Substitutions in a minibinder against an S-malonyltransferase

The starting design is an 88-residue minibinder modelled against [acyl-carrier-protein] S-malonyltransferase from Gammaproteobacteria, possibly one domain of it. All structures and binding outcomes here are computed, not measured.

Target: MKILFTFPGQGTQHPGMLQQLPGTELAQAREVLGAEVDTLDTPEVLKHTRAVQLALLIAGVAWAHELERRGVSPDIVSGLSIGAYPAAVVAGALDFTDALNLVALRGDLMEQAYRTATA

Starting design: MRRVRGELYVEVNGFLIIAIIEDEEELRRIMPAVRGFAPFFRELRLRLEVGDEEVELRIKNPDLSLSEEEIRREFDAFVRRAERELRR

Predicted starting complex, target first:
Amino acid sequence: MKILFTFPGQGTQHPGMLQQLPGTELAQAREVLGAEVDTLDTPEVLKHTRAVQLALLIAGVAWAHELERRGVSPDIVSGLSIGAYPAAVVAGALDFTDALNLVALRGDLMEQAYRTATA
Amino acid sequence: MRRVRGELYVEVNGFLIIAIIEDEEELRRIMPAVRGFAPFFRELRLRLEVGDEEVELRIKNPDLSLSEEEIRREFDAFVRRAERELRR
Repeated sequence: MKILFTFPGQGTQHPGMLQQLPGTELAQAREVLGAEVDTLDTPEVLKHTRAVQLALLIAGVAWAHELERRGVSPDIVSGLSIGAYPAAVVAGALDFTDALNLVALRGDLMEQAYRTATA
Repeated sequence: MRRVRGELYVEVNGFLIIAIIEDEEELRRIMPAVRGFAPFFRELRLRLEVGDEEVELRIKNPDLSLSEEEIRREFDAFVRRAERELRR
């Protein structure tokens, strides 16, 4: 039997996706990013790629770890674009705290590049 | 001589589970684990091919409002249907 966890890219986010998450990942994200975490999954904030990327990372890792705790472990993990970060965390190749910082930076740089290109 | 093949697709907030089931023993092994996560699925599809027949389970739970017992009943009914096809 082969089990694949695949972590999707932007477009799959939902308002409220950070509510009622299992485990400690949301609390860890709050320690790293501060109060920003409390509004990441609101409709207005999810219009920004930084928030989408962070929300997908936090929710993806929290649920994947919960499924693993409940006996559903992947043989293969994969991720499309931003999904590579939660995939790497679940594979054990990247610490969740480091992923939070990298994705926050990635989102910041993408928004900066967008503003520069449109100027 | 009936071949059993199956595909499990599970959508959870933030990722997808895809599993390939190649025989009856694998089906029996995965079902208890999947049942344990039932309240967290936004969508689950499990499709089995048994000879020329197809048996399918589909659960939509977009608001996570279905109870564990309701979801387990759906799984149990599906397993009974699948076992009947396997015994033909």

The binder's second strand pairs with a target strand, with backbone hydrogen bonds from L16, I18 and I20 to target T6, L4 and K2. Binder F15 sits in a hydrophobic pocket formed by target F5, F7, W63, A64 and L67. From the binder's first helix, F37 and F40 rest against the target helix bearing W63, L67 and R70.

Problem: In which direction does F15E move predicted binding?

Solution: Downward, so the starting design stays. The variant cannot be placed reliably on the target, plausibly because a charged carboxylate is costly to bury in the hydrophobic pocket.

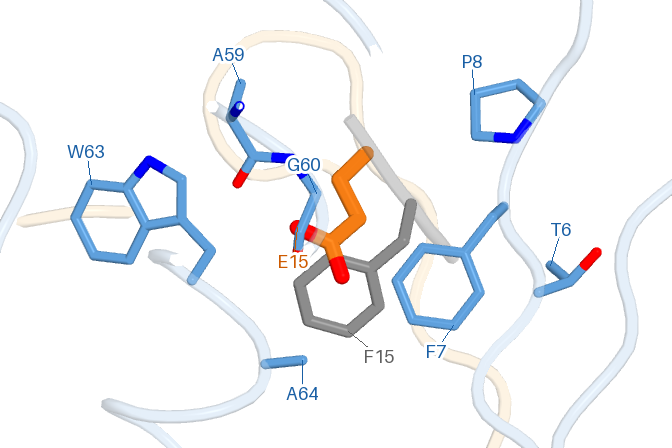
F15E near target F7, W63 and A64, with the old side chain gray, the new one orange and target residues blue. Throughout, dashed lines are the polar contacts of just the one model drawn; the text follows the consensus of the predictions, so the two can differ.

Problem: Is F37K/F40W expected to bind better or worse than the starting design?

Solution: About the same, and it is not kept. Lysine only grazes target R70, where phenylalanine touched L67, R70 and V72. Tryptophan keeps target W63 and trades R70 for L67, perhaps compensating.

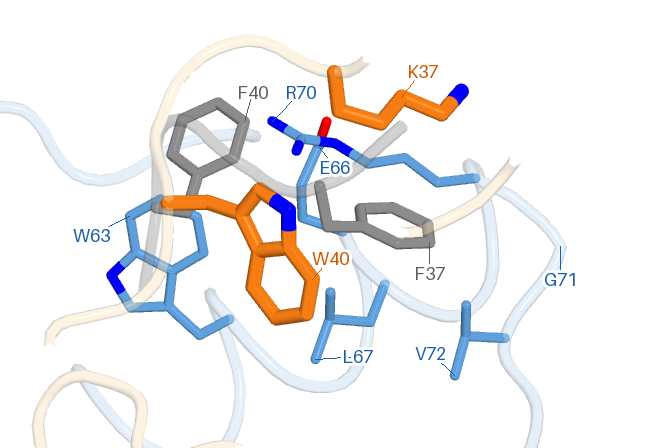
F37K/F40W beside target W63, L67, R70 and V72.

Problem: Would L16G bind better or worse in the model?

Solution: Far better, making it the best design so far. Leucine's packing against target T6 disappears, but glycine keeps the strand pairing and adds another hydrogen bond from its backbone to T6. Binder I17, I20 and I30 gain contacts too, suggesting a closer fit in this setting.

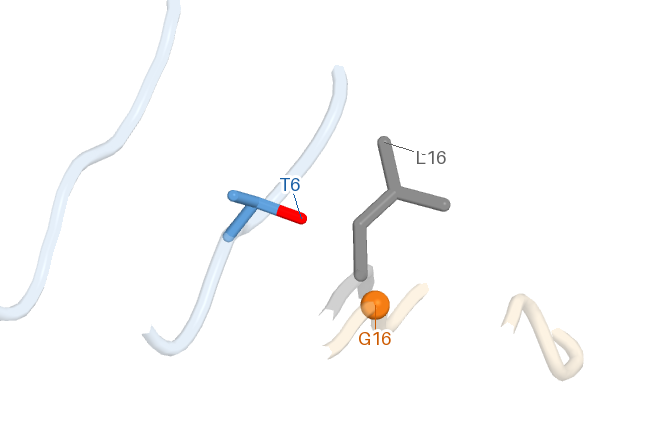
L16G opposite target T6.

Problem: If the binder carried N13D/E26D, would predicted binding get stronger?

Solution: Yes, and both carry forward. Loop residue D13 keeps target M17 and adds H14, whose ring may suit an acidic neighbour. Binder D26 holds target M1 as glutamate did, while binder E22 gains a hydrogen bond to that residue's backbone. Neither substitution can be credited alone.

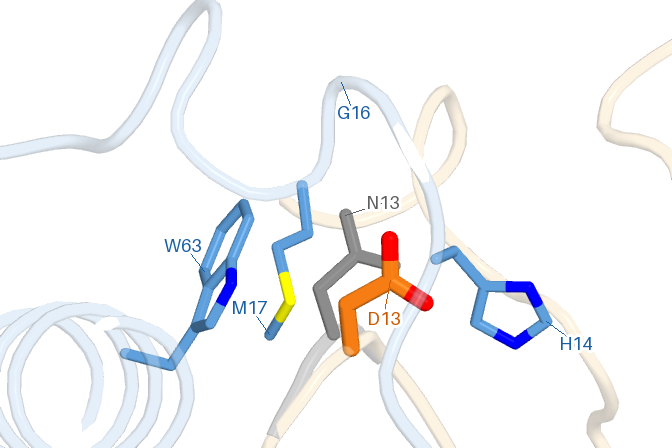
N13D near target H14 and M17.

Problem: How would modelled binding shift with R29M/F37I?

Solution: It strengthens, and both are kept. Methionine settles against target M1, which arginine only brushed. Isoleucine retains target W63 and L67 and exchanges E66 for R70. Better nonpolar packing at either site could explain the gain.

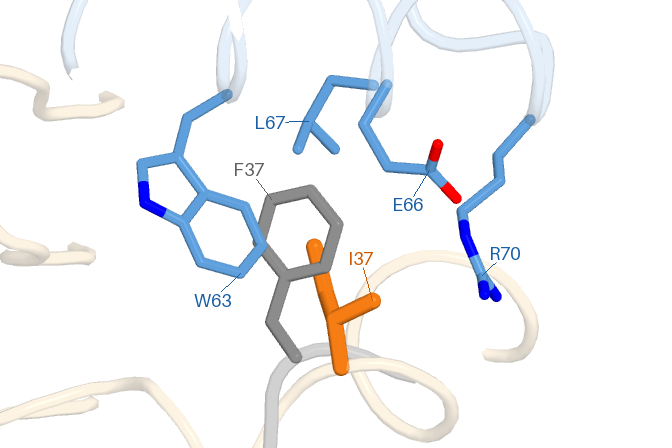
F37I beside target W63, E66, L67 and R70.

Problem: What would you expect I17P/I37P to do to binding?

Solution: Predicted binding weakens greatly, and the pair is dropped. Binder P17 still touches target F5 and L67, but binder P37 loses target W63 and L67. Proline lacks an amide hydrogen and restricts the backbone, so it may disturb both strand and helix.

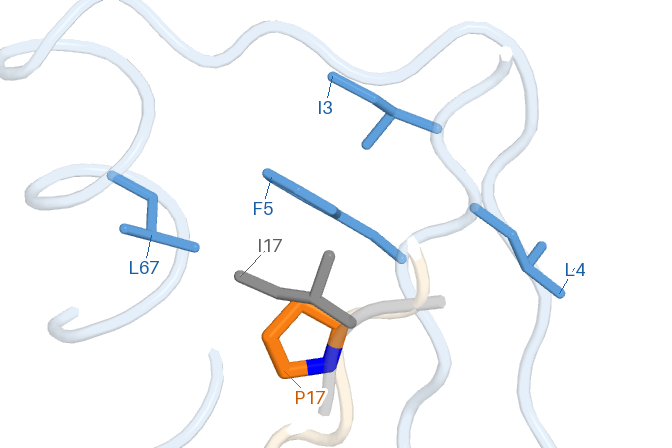
I17P near target F5 and L67.

Problem: Which way, if any, does F15M/G16L move computed binding?

Solution: Neither way, so the best design so far stands. Methionine occupies the pocket without reaching target L67, while leucine trades the extra hydrogen bond to target T6 for packing. Opposing effects could be hidden here.

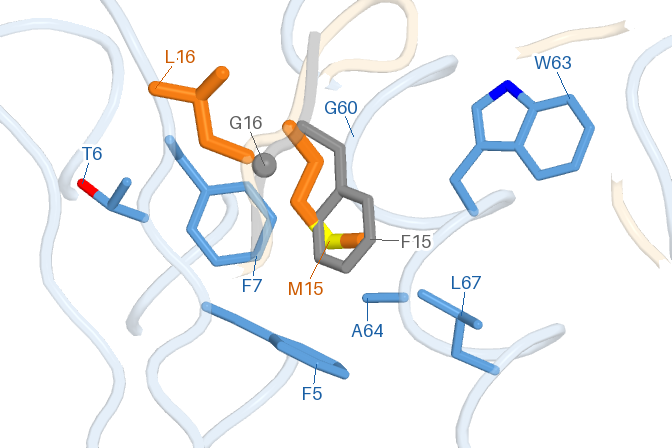
F15M/G16L among target F5, T6, F7 and W63.

Problem: Should F15Q/R42L be expected to bind better or worse?

Solution: Far worse, and it is set aside. Glutamine loses target F5, F7, A64 and L67, lying against P8, G60 and W63. On the binder's third strand, leucine only skims target H14, where arginine packed. Polarity in the pocket is a likely cost, though both substitutions may contribute.

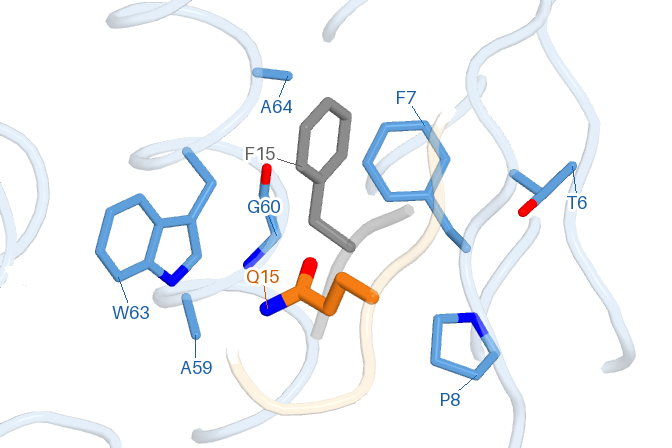
F15Q near target P8, G60 and W63.

Problem: How would I20D/F40Y compare with the best design so far?

Solution: Predicted binding is about the same, and neither is adopted. Aspartate keeps the backbone bond to target K2 but loses the packing there, while tyrosine keeps target W63 and loses Q20. Those lost contacts may matter little.

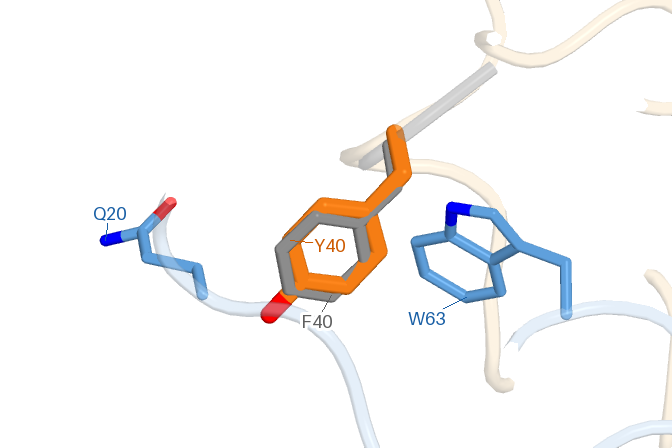
F40Y beside target Q20 and W63.

Problem: With F15M/I20E, would binding get stronger?

Solution: Yes, it is predicted to, and both carry forward. Methionine keeps all of phenylalanine's partners and adds target G60, perhaps because its flexible chain follows the pocket's shape. Glutamate keeps only the backbone bond to target K2, and binder R42 gains a hydrogen bond to target H14. The gain belongs to the pair.

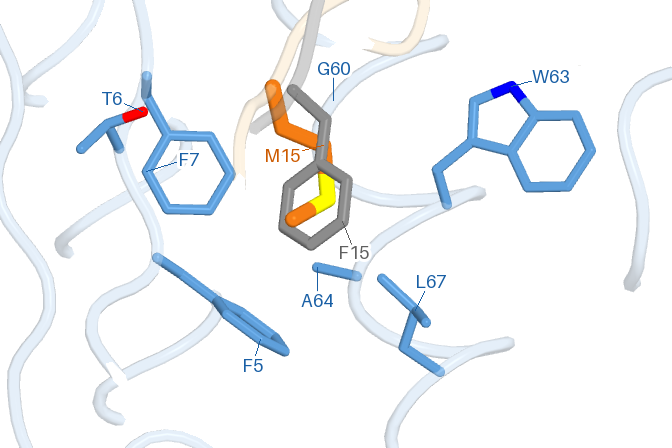
F15M among target F5, F7, G60, W63 and L67.

Problem: How would modelled binding shift if the binder took on D13G?

Solution: It weakens, so aspartate stays. Glycine has no side chain to lay against target M17, and binder M15, A19 and I30 also lose contacts. A more flexible loop may loosen the wider interface.

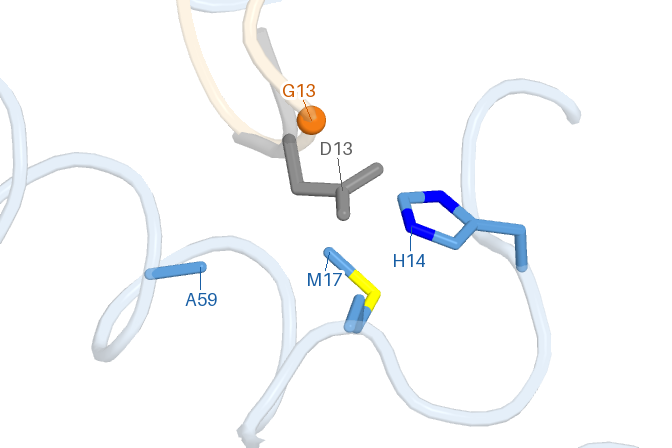
D13G near target H14, M17 and A59.

Problem: What, if anything, should E22D/R42Q do to binding?

Solution: It is predicted to weaken it, and neither is kept. Aspartate preserves the hydrogen bond to target M1, but glutamine gives up arginine's hydrogen bond and packing with target H14, the likelier source of the loss.

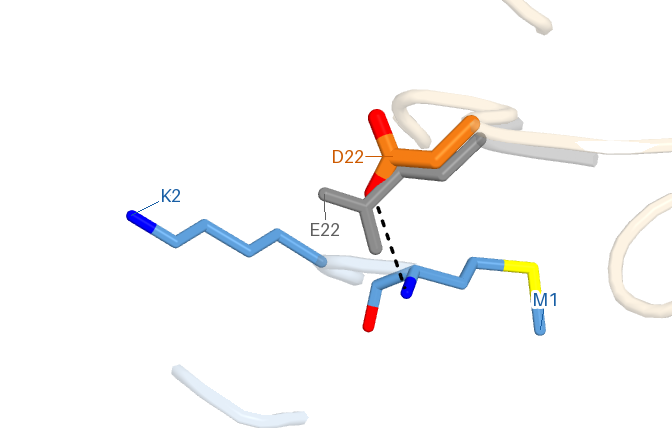
E22D beside target M1 and K2.

Problem: In which direction, if any, does G16L/I17V move predicted binding?

Solution: It holds about level, and the pair is not adopted. Leucine again swaps a hydrogen bond for packing at target T6, and the shorter valine keeps target F5 but loses L67. The contacts do not explain why giving up glycine is tolerated here.

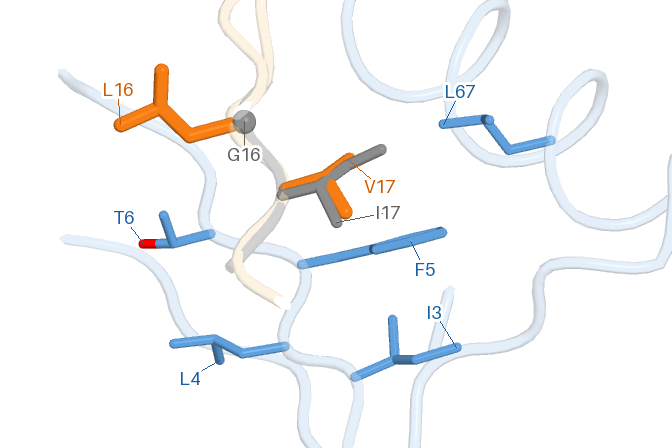
G16L/I17V near target F5, T6 and L67.

Problem: Is D13I/A19T expected to bind better or worse?

Solution: Worse, so it is dropped. Isoleucine touches target H14 and M17, and threonine adds a hydrogen bond to the backbone of target K2. However, binder E20, D26 and R42 lose their hydrogen bonds to target K2, M1 and H14, respectively, which may outweigh the additions.

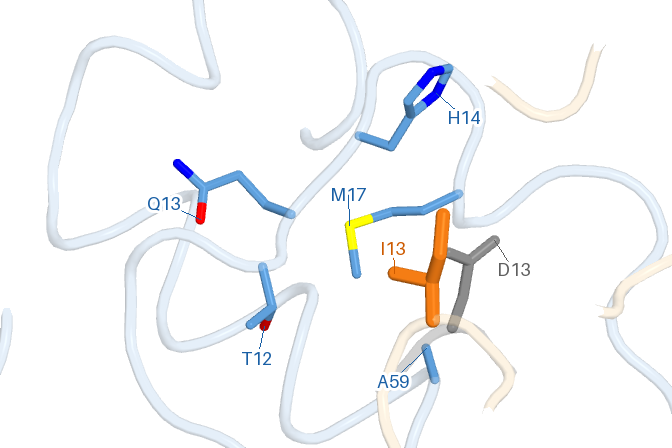
D13I near target H14 and M17.

Problem: Would D26A bind better or worse in the model?

Solution: About the same, and aspartate stays. Alanine loses the hydrogen bond to the backbone of target M1 but still rests against that residue, suggesting this bond is dispensable.

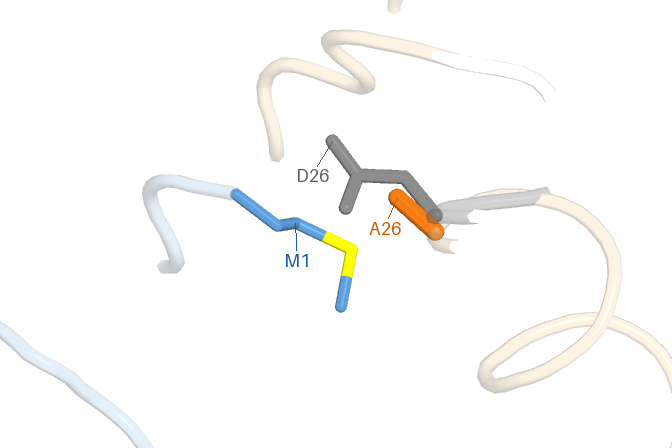
D26A beside target M1.

Problem: If the binder carried E22I, would predicted binding strengthen?

Solution: No, it weakens, so glutamate stays. Isoleucine's side chain cannot hydrogen bond to the backbone of target M1 and hardly reaches it. This loop position seems to suit a hydrogen bond acceptor.

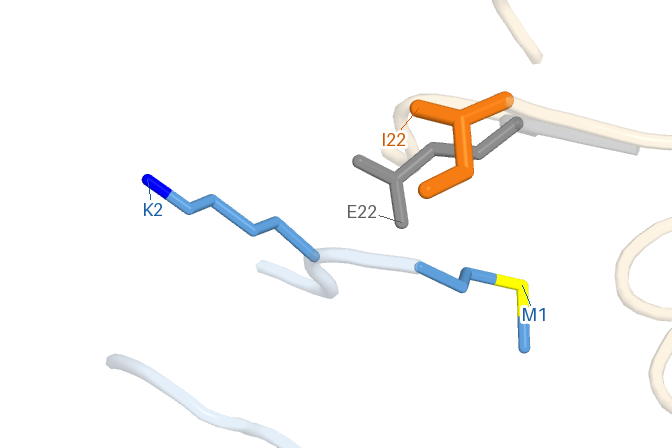
E22I beside target M1 and K2.

Problem: How would computed binding shift with M15I/E22Y?

Solution: It weakens, and neither is kept. Isoleucine loses target G60 and L67, perhaps because its branched shape fits the pocket less well. Tyrosine lies against target M1 and K2 but forfeits glutamate's hydrogen bond.

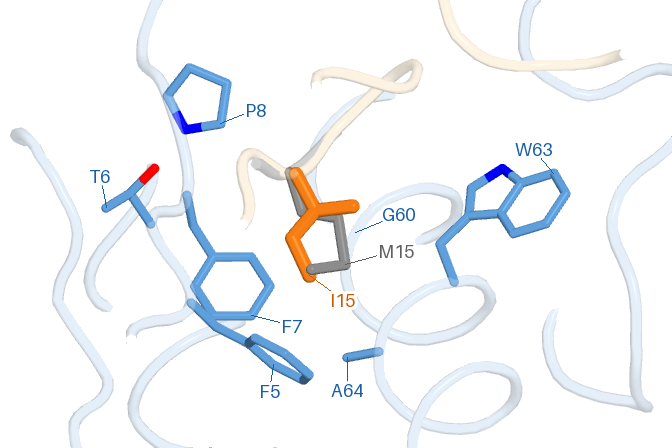
M15I among target F5, F7, G60 and W63.

Problem: What would you expect from I37E/R42M?

Solution: Far weaker predicted binding, so the pair is discarded. Glutamate loses target W63 and L67 and scarcely meets R70, despite their opposite charges. Methionine loses the hydrogen bond to target H14. Both that loss and a charge facing a hydrophobic patch probably hurt.

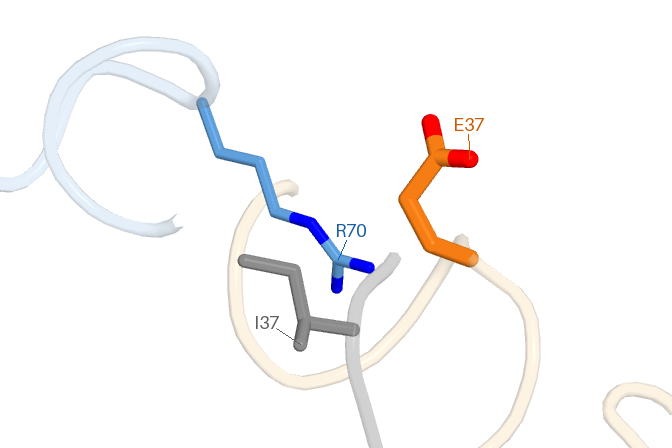
I37E near target R70, with the old binder laid onto the new pose.

Problem: Which way does M15F/G16L move predicted binding?

Solution: Downward, and neither reversal is kept. Phenylalanine misses target G60, leucine lacks the extra bond to target T6, and binder R42 loses its hydrogen bond to target H14. The two effects cannot be separated.

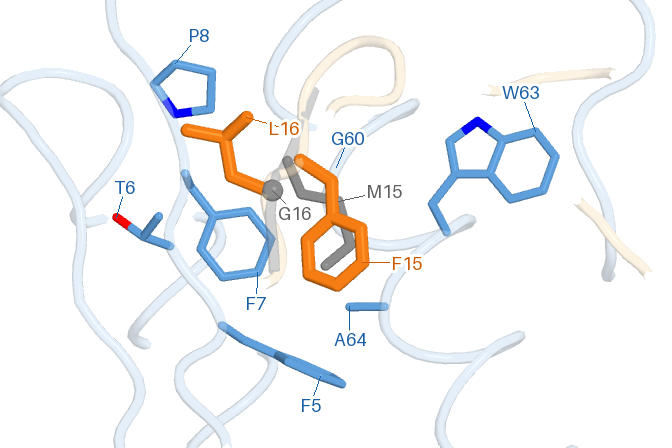
M15F/G16L among target T6, F7, G60 and W63.

The best design overall carries N13D/F15M/L16G/I20E/E26D/R29M/F37I. It is predicted to bind far better than the start, with a confidently modelled interface.

Final design: MRRVRGELYVEVDGMGIIAEIEDEEDLRMIMPAVRGIAPFFRELRLRLEVGDEEVELRIKNPDLSLSEEEIRREFDAFVRRAERELRR

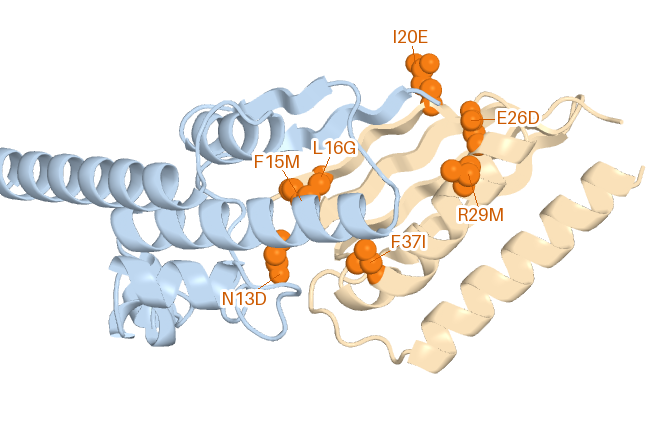
The final complex, with the target pale blue, the binder pale orange and side chains that differ from the start as orange spheres.

The predictions favor a binder that pairs its backbone at positions 16, 18 and 20 with target T6, L4 and K2, and covers the neighbouring hydrophobic surface. Binder position 15 suits methionine or phenylalanine, and position 37 a nonpolar side chain such as isoleucine against target W63 and L67. Glycine at 16 gives a large predicted gain alone, although leucine is tolerated in some later combinations.

Around that core, the predictions favor binder D13 against target M17, an acidic residue at binder position 22 bonding to target M1, and binder R42 against target H14. Binder positions 20, 26 and 40 appear more forgiving. They disfavor glutamate at 15, glycine at 13 and isoleucine at 22. Paired substitutions also argue, less directly, against glutamine at 15, glutamate at 37 and proline in the contacting strand or helix.